# Designing a nanobody against a C-terminal sorting domain protein

The target is a secretion system C-terminal sorting domain-containing protein from a Cytophagales bacterium. The sequence used here may be just one domain of it.

Target sequence: MGPCGSNGSARGIHFEEFAEDLQFTLFPNPAHDLVSLEIANPTSAAYTLTIMGMDGRTIETVVVNASEGSARVQQSISLQALSPGLYFINVTSGKQTLSQMVVKE

The binder is a 113-residue nanobody (VHH), numbered sequentially along the chain rather than by an antibody scheme.

Starting sequence: QVQLQESGGGLVQAGGSLRLSCAASGNISLFKYAGWYRQAPGKEREFVAAIDLGGNAVYADSVKGRFTISRDNAKNTVYLQMNSLKPEDTAVYYCASGFDGYWGQGTQVTVSS

Structure prediction before any mutation:
């Protein structure tokens, strides 16, 4: 049984899980007038946040900058102008995009 | 072209239960975000419940604890179990595919006192 490449042949570099996939959290959900967005271990200098309706139509766009070396990006998002209902927060960084549901009460 | 078909509506007495179904067909193989809305006469359409592909659900406060949304991904179908129904739940219930903008034609739910 010969050694096949699974023995960590990549010297000098640990395989850390780079933040290769965009992830974020929204809280509270449901929210009343304000929802907080958080990205842990940001991998980009900037993120574009888009509030979208049920049909994917853009309602509002916010650009959030990550300070160099920051462990987290935090952004409060106002829902005060929106009717109660289901919305989506779409976050884009480079070519990565992730959407999550948020309910406005 | 996607079609959403609701079923399971009807007349029920207060305190009763109904189960709504929404089957998706056409070029959509999965609901990424599926939801239920309702509209009573003379009122704006309002959110009821939604579920994402992973099964995480969100509910309007007015239905929490009484309604349960669920999904069967193999059947491309979403369900709304409605328990402890009240006359205030009387409405046309619409299934929706969120982010995609597809809506069903609606199914009438009538809760008599």
């Amino acid at each position: 049984m010969g050694p096949c490449g699974s023995n960590g042949s990549a010297r000098g570099i640990h395989f850390e899980e780079f933040a290769e996939d965009l992830q974020f959290t929204l809280f509270p959900n449901p929210a009343h007038d304000l929802v907080s967005l958080e990205i842990a271990n940001p991998t980009s200098a900037a993120y574009t946040l888009t509030i979208m309706g049920m049909d994917g139509r853009t309602i509002e766009t916010v650009v959030v900058n990550a300070s160099e070396g920051s462990a987290r990006v935090q952004q409060s998002i106002s829902l005060q102008a929106l009717s109660p209902g289901l919305y989506f927060i779409n976050v884009t960084s480079g070519k990565q995009t992730l959407s999550q549901m948020v309910v406005k009460e | 072209q996607v079609q959403l078909q609701e079923s399971g509506g009807g007349l029920v007495q207060a305190g009763g239960s109904l189960r709504l179904s929404c089957a998706a067909s056409g070029n959509i193989s999965l609901f990424k975000y599926a939801g239920w809305y309702r509209q009573a006469p003379g009122k704006e359409r309002e959110f009821v419940a939604a579920i994402d592909l992973g099964g995480n659900a969100v509910y309007a406060d007015s239905v929490k604890g009484r309604f349960t949304i669920s999904r069967d991904n193999a059947k491309n179908t979403v369900y709304l179990q409605m328990n402890s129904l009240k006359p205030e739940d009387t409405a046309v219930y619409y299934c929706a595919s969120g982010f995609d903008g597809y809506w069903g034609q609606g199914t009438q739910v009538t809760v008599s006192s």

The target site combines strand residues, including M52, L86, F88, S99, M101 and V103, with loop residues, including N29, P30, M54 and E105. Much of it is hydrophobic. All structures and outcomes here are model predictions, untested by experiment.

At the start, the binder's Y33 in CDR1 lies against target F88 and M101. In CDR2, A50 meets target L86, while D52 and V58 meet target M101. In CDR3, F99 rests on target M52 and F88. The framework also takes part, through Y37, F47, D61 and W103. Each round modifies the incumbent, the best design so far, and is compared with it.

## Round 1: Y33→F/G101→Q

The Y33→F/G101→Q change is predicted to hurt binding badly. In the incumbent, Y33 sits against target F88 and M101 and hydrogen-bonds to the backbone of target S99, while G101 in CDR3 only grazes target M54 and D55. Phenylalanine keeps the ring but lacks the hydroxyl, and glutamine adds a side chain where there was none. The variant cannot be placed reliably on the target, and either substitution could be responsible.

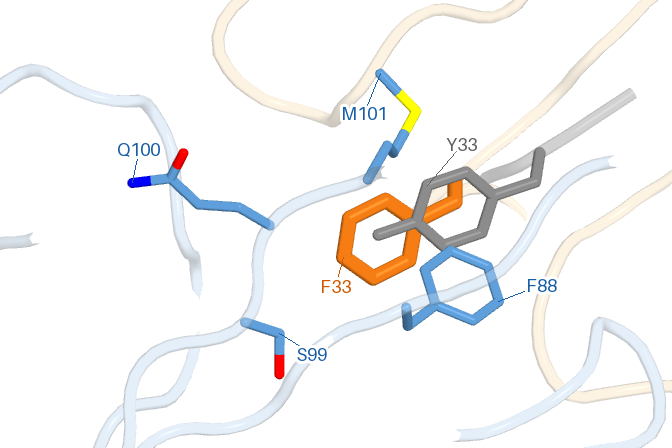
Y33→F beside target F88, S99 and M101, with the old side chain gray, the new one orange and target residues blue. In every panel, a dashed line is a polar contact in that particular model; the description keeps to bonds found in a majority of the models.

## Round 2: Y33→N/G101→W

Predicted affinity falls sharply with Y33→N/G101→W. Asparagine can hydrogen-bond, but is probably too short and polar to replace tyrosine on target F88 and M101. Tryptophan brings great bulk close to the target's M54 loop. With no dependable model of the complex, both explanations remain conjecture.

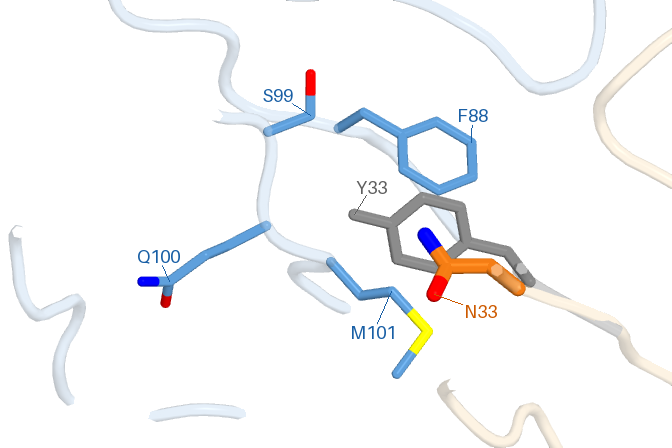
Y33→N, overlaid on the incumbent's pose, near target F88, S99 and M101.

## Round 3: I51→A/D100→S

There is reason to expect that I51→A/D100→S makes binding stronger. Binder position 51, in CDR2, only brushes target M101 both before and after. In CDR3, D100 has marginal contact with target M54, whereas S100 forms a backbone-to-backbone hydrogen bond with it. Elsewhere, the binder's V58 loses its packing on target P30.

Because the new bond involves the main chain, serine may help by letting the loop settle closer, perhaps aided by the removal of a negative charge near target D55. Neither substitution is tested alone, so the credit belongs to the pair. Both are carried forward in the new incumbent.

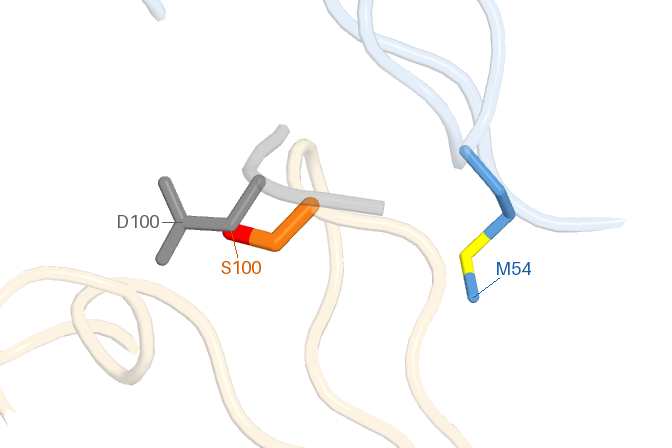
D100→S beside target M54.

## Round 4: V58→S/F99→M

V58→S/F99→M is worth a look, because it greatly impairs predicted binding. The binder's V58 packs against target M101 and V103, but serine just reaches V103. The binder's F99 covers target M52, G56 and F88 and shares a backbone hydrogen bond with M54. Methionine retains only the F88 contact. The binder's D61 also stops packing against target E105.

A small polar group and a flexible chain seem poor replacements for valine and a flat ring on these nonpolar surfaces, though their shares of the loss are unknown.

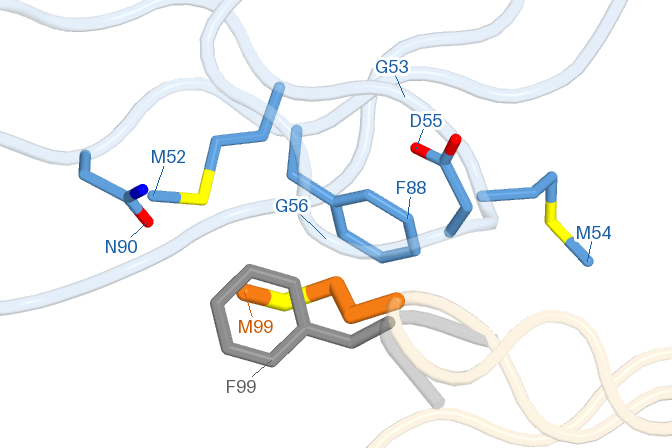
F99→M among target M52, M54, G56 and F88.

## Round 5: Y33→V

In summary, Y33→V is a large predicted setback. No trustworthy pose emerges, and this time a single substitution is responsible. Valine is hydrophobic, but it has neither the ring that spans target F88 and M101 nor a hydroxyl for the backbone of target S99. Nonpolar character alone appears insufficient here.

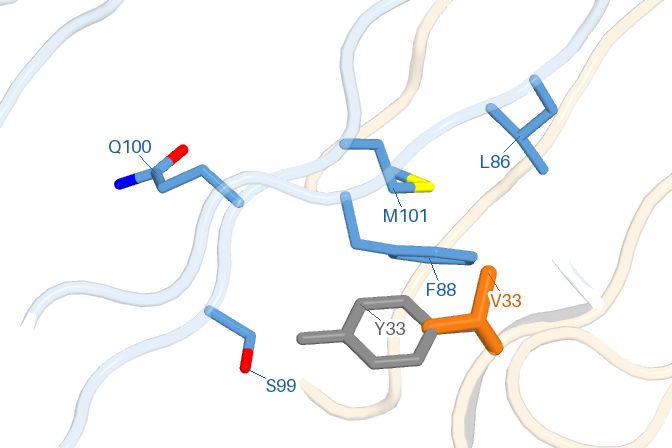
Y33→V near target L86, F88, S99 and M101.

## Round 6: N56→P/F99→Y

The N56→P/F99→Y change severely hurts modelled binding. N56 in CDR2 hardly contacts target M101, but proline restricts the backbone and could reshape that loop. Tyrosine keeps the ring of the binder's F99 while adding a polar group near target M52, G56 and F88. The variant's placement is too uncertain to show whether either is tolerated.

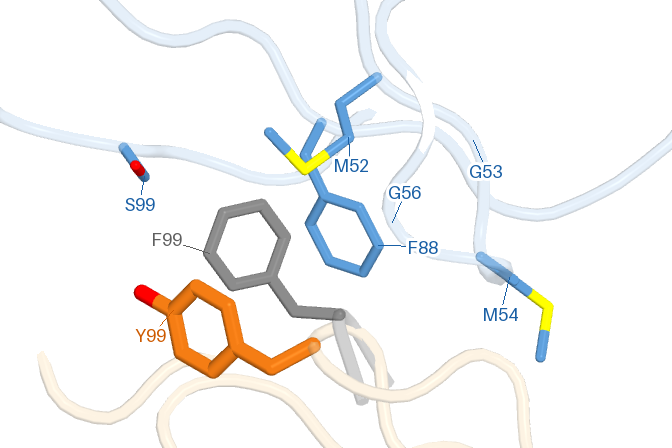
F99→Y among target M52, M54, G56 and F88.

## Round 7: Y33→F/S100→V

Computed affinity drops steeply with Y33→F/S100→V, and no reliable complex is obtained. Phenylalanine again removes the hydroxyl that bonds to the backbone of target S99. Branched valine might disturb the main-chain bond between the binder's S100 and target M54. Both phenylalanine variants fare poorly, which hints that the hydroxyl matters, but each carries a second substitution.

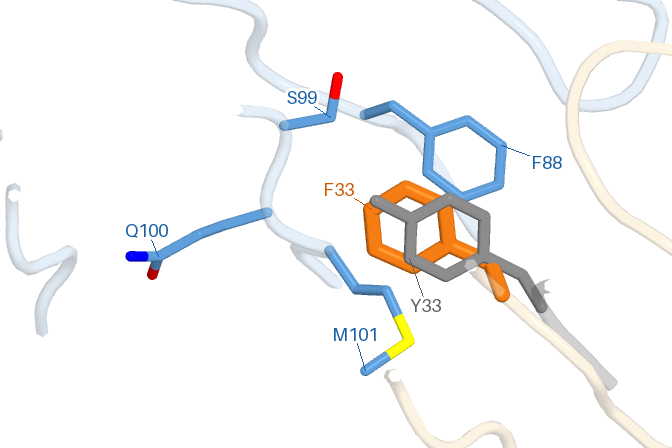
Y33→F near target F88, S99, Q100 and M101.

## Round 8: F99→S/G101→Y

We can expect F99→S/G101→Y to make binding much weaker. Serine removes the binder ring that covers target M52, G56 and F88. In the current incumbent, G101 shares a backbone hydrogen bond with target M54, and tyrosine could crowd that close approach. The model finds no convincing arrangement for the variant, so the two effects cannot be separated.

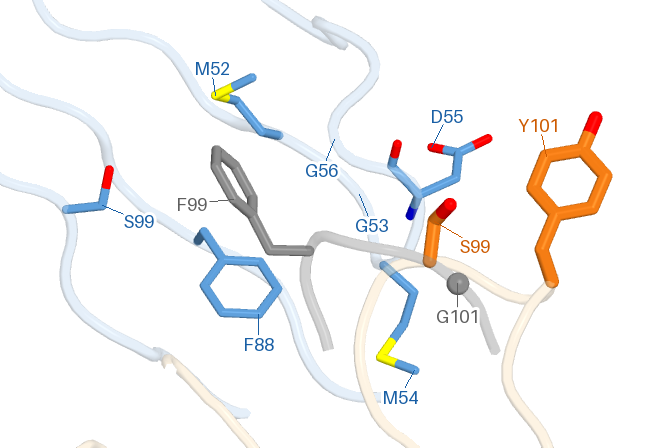
F99→S/G101→Y, overlaid on the incumbent's pose, near target M52, M54, D55, G56 and F88.

## Round 9: A50→L

A50→L deserves attention, because it strongly impairs predicted binding. The binder's A50 already touches target L86 with just a methyl group. Leucine suits that neighbor chemically, yet the variant has no dependable pose. A likely reading is that the space is already full.

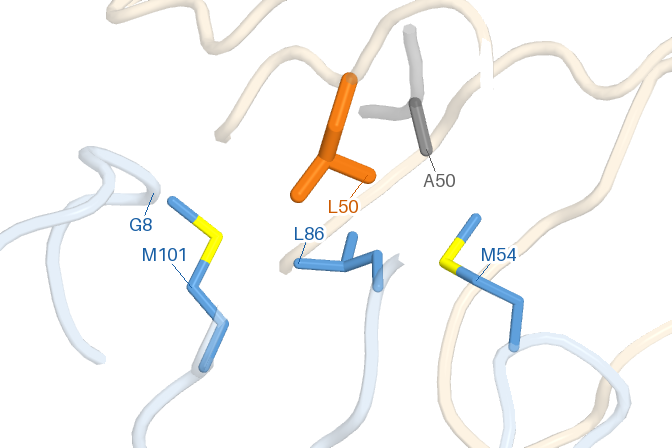
A50→L near target M54, L86 and M101.

## Round 10: Y33→I

The verdict on Y33→I is a major computed setback, with the binder's position left uncertain. Isoleucine offers more nonpolar surface than valine, but apparently still cannot reproduce the ring's fit on target F88 and M101. Its side chain also cannot bond to the backbone of target S99.

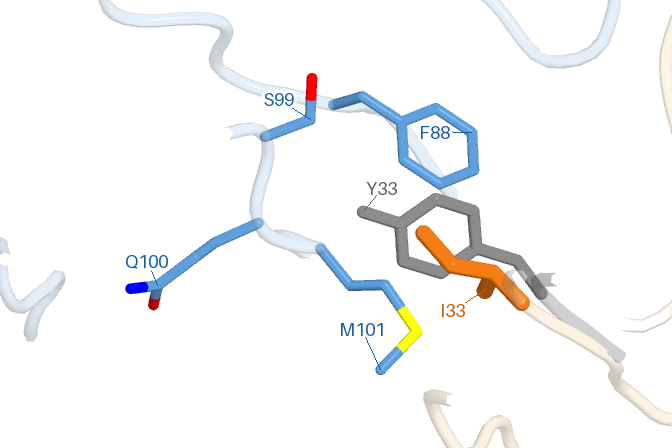
Y33→I, overlaid on the incumbent's pose, near target F88, S99 and M101.

## Round 11: Y33→V/V58→N

The Y33→V/V58→N change is expected to hurt binding greatly. Besides removing the binder's tyrosine from target F88 and M101, it puts a polar amide where valine meets target M101 and V103. No credible pose results. Since Y33→V alone does the same, we learn little about asparagine at position 58.

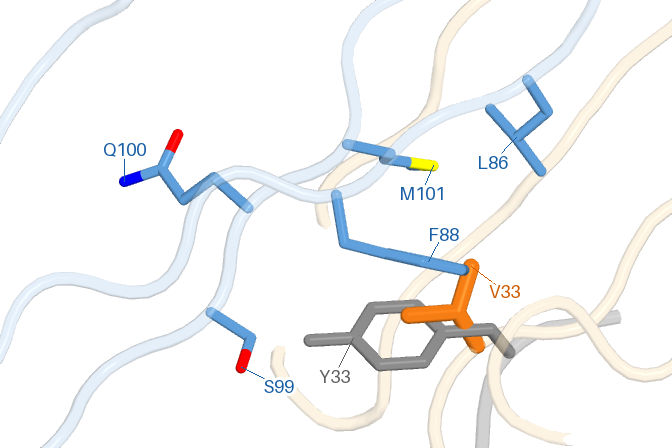
Y33→V beside target L86, F88, S99 and M101.

## Round 12: Y33→V/G101→F

Predicted affinity is far lower with Y33→V/G101→F. The binder gives up its ring at target F88 and M101 and acquires one where glycine bonds to the backbone of target M54. The complex again cannot be modelled reliably. The added ring does not rescue Y33→V, although whether it does harm of its own is unclear.

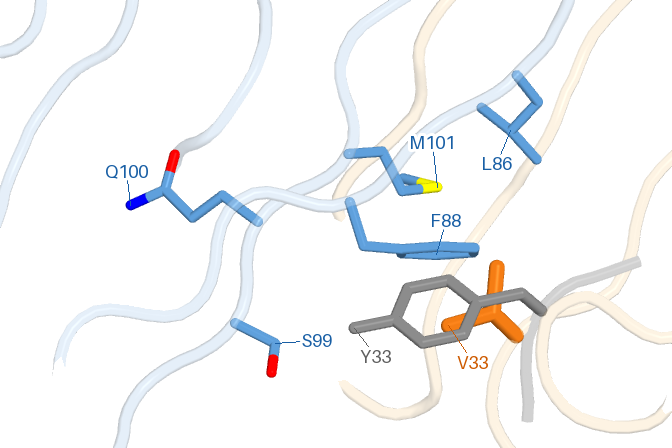
Y33→V with target F88, S99, Q100 and M101.

## Round 13: D52→I/V58→M

There are grounds to expect that D52→I/V58→M makes binding far weaker. The binder's D52 now only skims target M101, while V58 rests on M101 and V103. Both replacements are hydrophobic and might seem suited to this surface, yet the variant finds no secure placement. Shape may matter as much as hydrophobicity, but the contacts do not identify the cause.

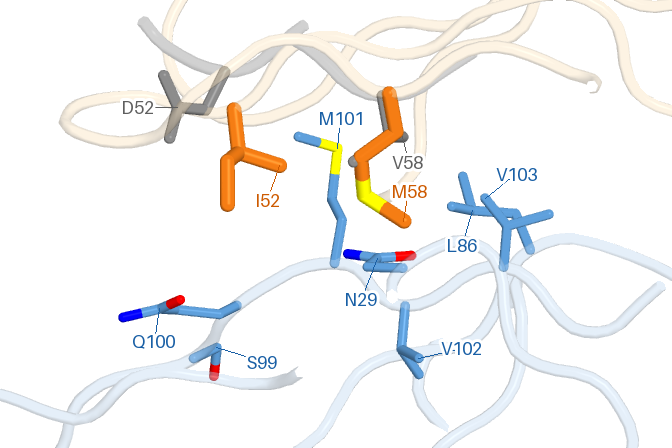
D52→I/V58→M, overlaid on the incumbent's pose, near target N29, L86, M101 and V103.

## Round 14: D52→A

D52→A is instructive, because it severely impairs modelled binding and leaves the pose unresolved. The binder's aspartate makes only slight contact with target M101, which does not explain so large an effect. It may help hold CDR2 in shape, a role that neither alanine nor isoleucine could fill with a side-chain hydrogen bond.

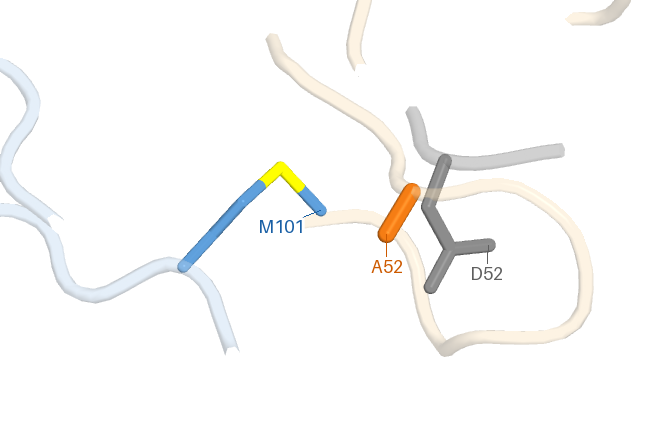
D52→A, overlaid on the incumbent's pose, beside target M101.

## Round 15: Y59→F/A96→Q

Overall, Y59→F/A96→Q is a large predicted setback. Both binder positions are peripheral: Y59 in CDR2 grazes target P30, and A96 at the base of CDR3 grazes target M54. The variant has no reliable pose, and these faint contacts do not explain why. The lost hydroxyl or the longer glutamine might disturb the binder's own structure.

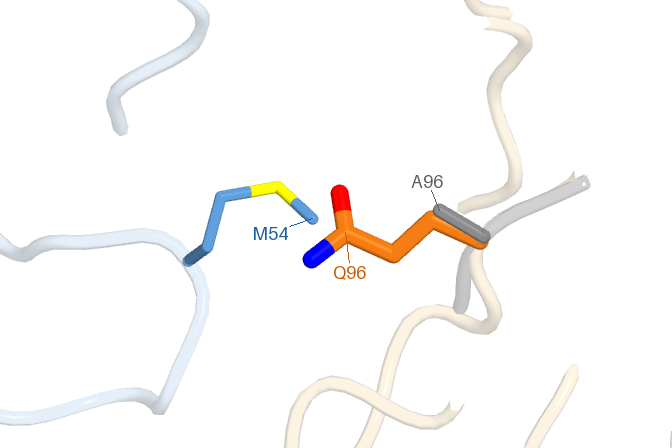
A96→Q, overlaid on the incumbent's pose, near target M54.

## Round 16: A50→K

The A50→K change hurts predicted binding heavily, and the model cannot place the binder with confidence. Lysine brings length and charge to the spot where alanine meets target L86. Burying that charge would be costly, but uncharged leucine also fares badly, so excess size is the simpler shared explanation.

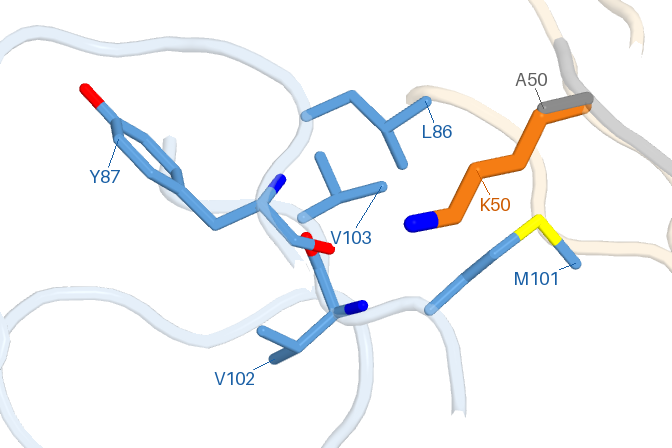
A50→K, overlaid on the incumbent's pose, near target L86, Y87, M101 and V103.

## Round 17: Y33→N

Modelled affinity is sharply down with Y33→N, and no dependable complex emerges. This isolates one substitution from round 2. Asparagine keeps the capacity to hydrogen-bond, but probably lacks the reach to meet the backbone of target S99 and the surface to cover F88 and M101. Tyrosine appears to suit this position by doing both.

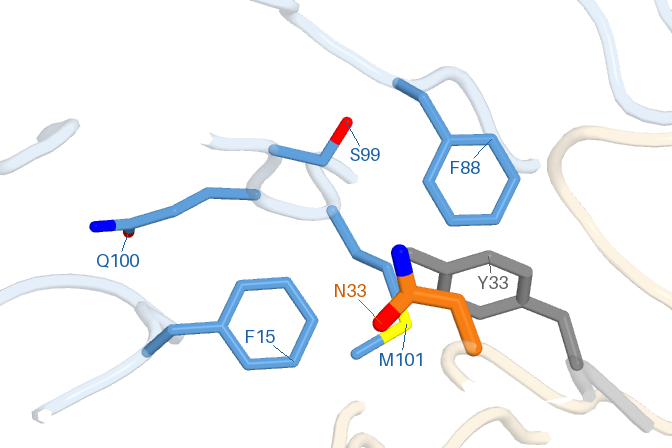
Y33→N near target F15, F88, S99 and M101.

## Round 18: S97→G

There is reason to expect that S97→G makes binding much weaker. S97 in CDR3 scarcely touches target M54, so direct contact does not account for the loss of a reliable pose. Glycine may make the loop too flexible, especially as the binder's next residue is also glycine.

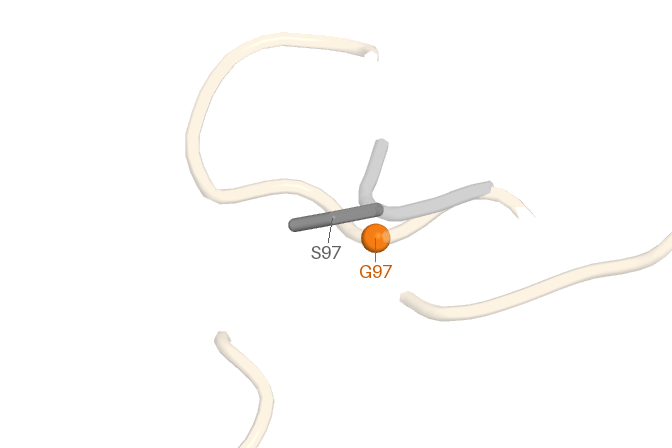
S97→G, overlaid on the incumbent's pose, with no target residue close enough to be drawn.

## Round 19: G98→A

G98→A is worth a look, because it improves predicted binding. G98 in CDR3 only brushes target M54 and F88, whereas alanine packs against both. Its methyl group plausibly fills a small hydrophobic gap and may also steady the loop.

The wider interface shifts too. The binder's F99 gains packing on target M54, D61 gains packing on target P30, and K64 forms a hydrogen bond to the backbone of target N29. In exchange, the binder's Y37 and W103 stop packing on target M54, and G101 loses its backbone bond to that residue. The substitution is kept.

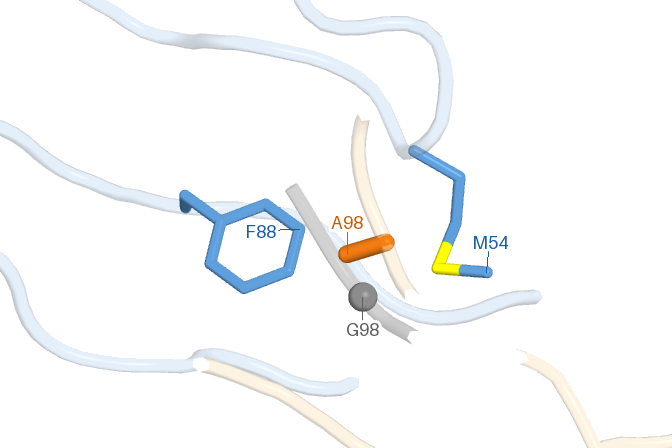
G98→A beside target M54 and F88.

## The resulting design

The best design overall carries I51→A/G98→A/D100→S. It is predicted to bind far better than the starting nanobody, although confidence in its modelled interface is only moderate.

Final sequence: QVQLQESGGGLVQAGGSLRLSCAASGNISLFKYAGWYRQAPGKEREFVAAADLGGNAVYADSVKGRFTISRDNAKNTVYLQMNSLKPEDTAVYYCASAFSGYWGQGTQVTVSS

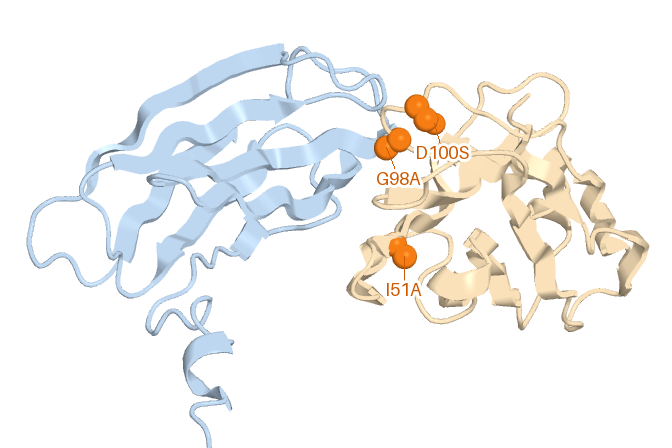
The whole final complex, with the target pale blue, the binder pale orange and side chains that differ from the start as orange spheres.

## What this target wants from a binder

The predictions favor aromatic residues on either side of the work done around target F88. Tyrosine at binder position 33 covers target F88 and M101 while bonding to the backbone of S99. Phenylalanine at binder position 99 covers target M52, M54, G56 and F88 and makes a main-chain bond to M54, though its replacements are tested only in pairs.

Around these rings, the predictions favor small nonpolar side chains: alanine at binder position 50 against target L86, alanine at 98 against target M54 and F88, and valine at 58 against target M101 and V103. A51 and S100 are favored as a pair. The framework completes the modelled interface, with F47 on target L86 and V103, and Y37 and K64 bonding to the target backbone at L86 and N29, respectively. The binder's D61 meets target P30 and E105, despite sharing the latter's negative charge.

The predictions argue against shrinking the binder's Y33, enlarging A50, or stripping the side chains of D52 and S97, even though those two make little contact. Larger residues at binder position 101 are also suspect, on evidence from paired substitutions only. The favored binder keeps its aromatic contacts and makes small adjustments around them.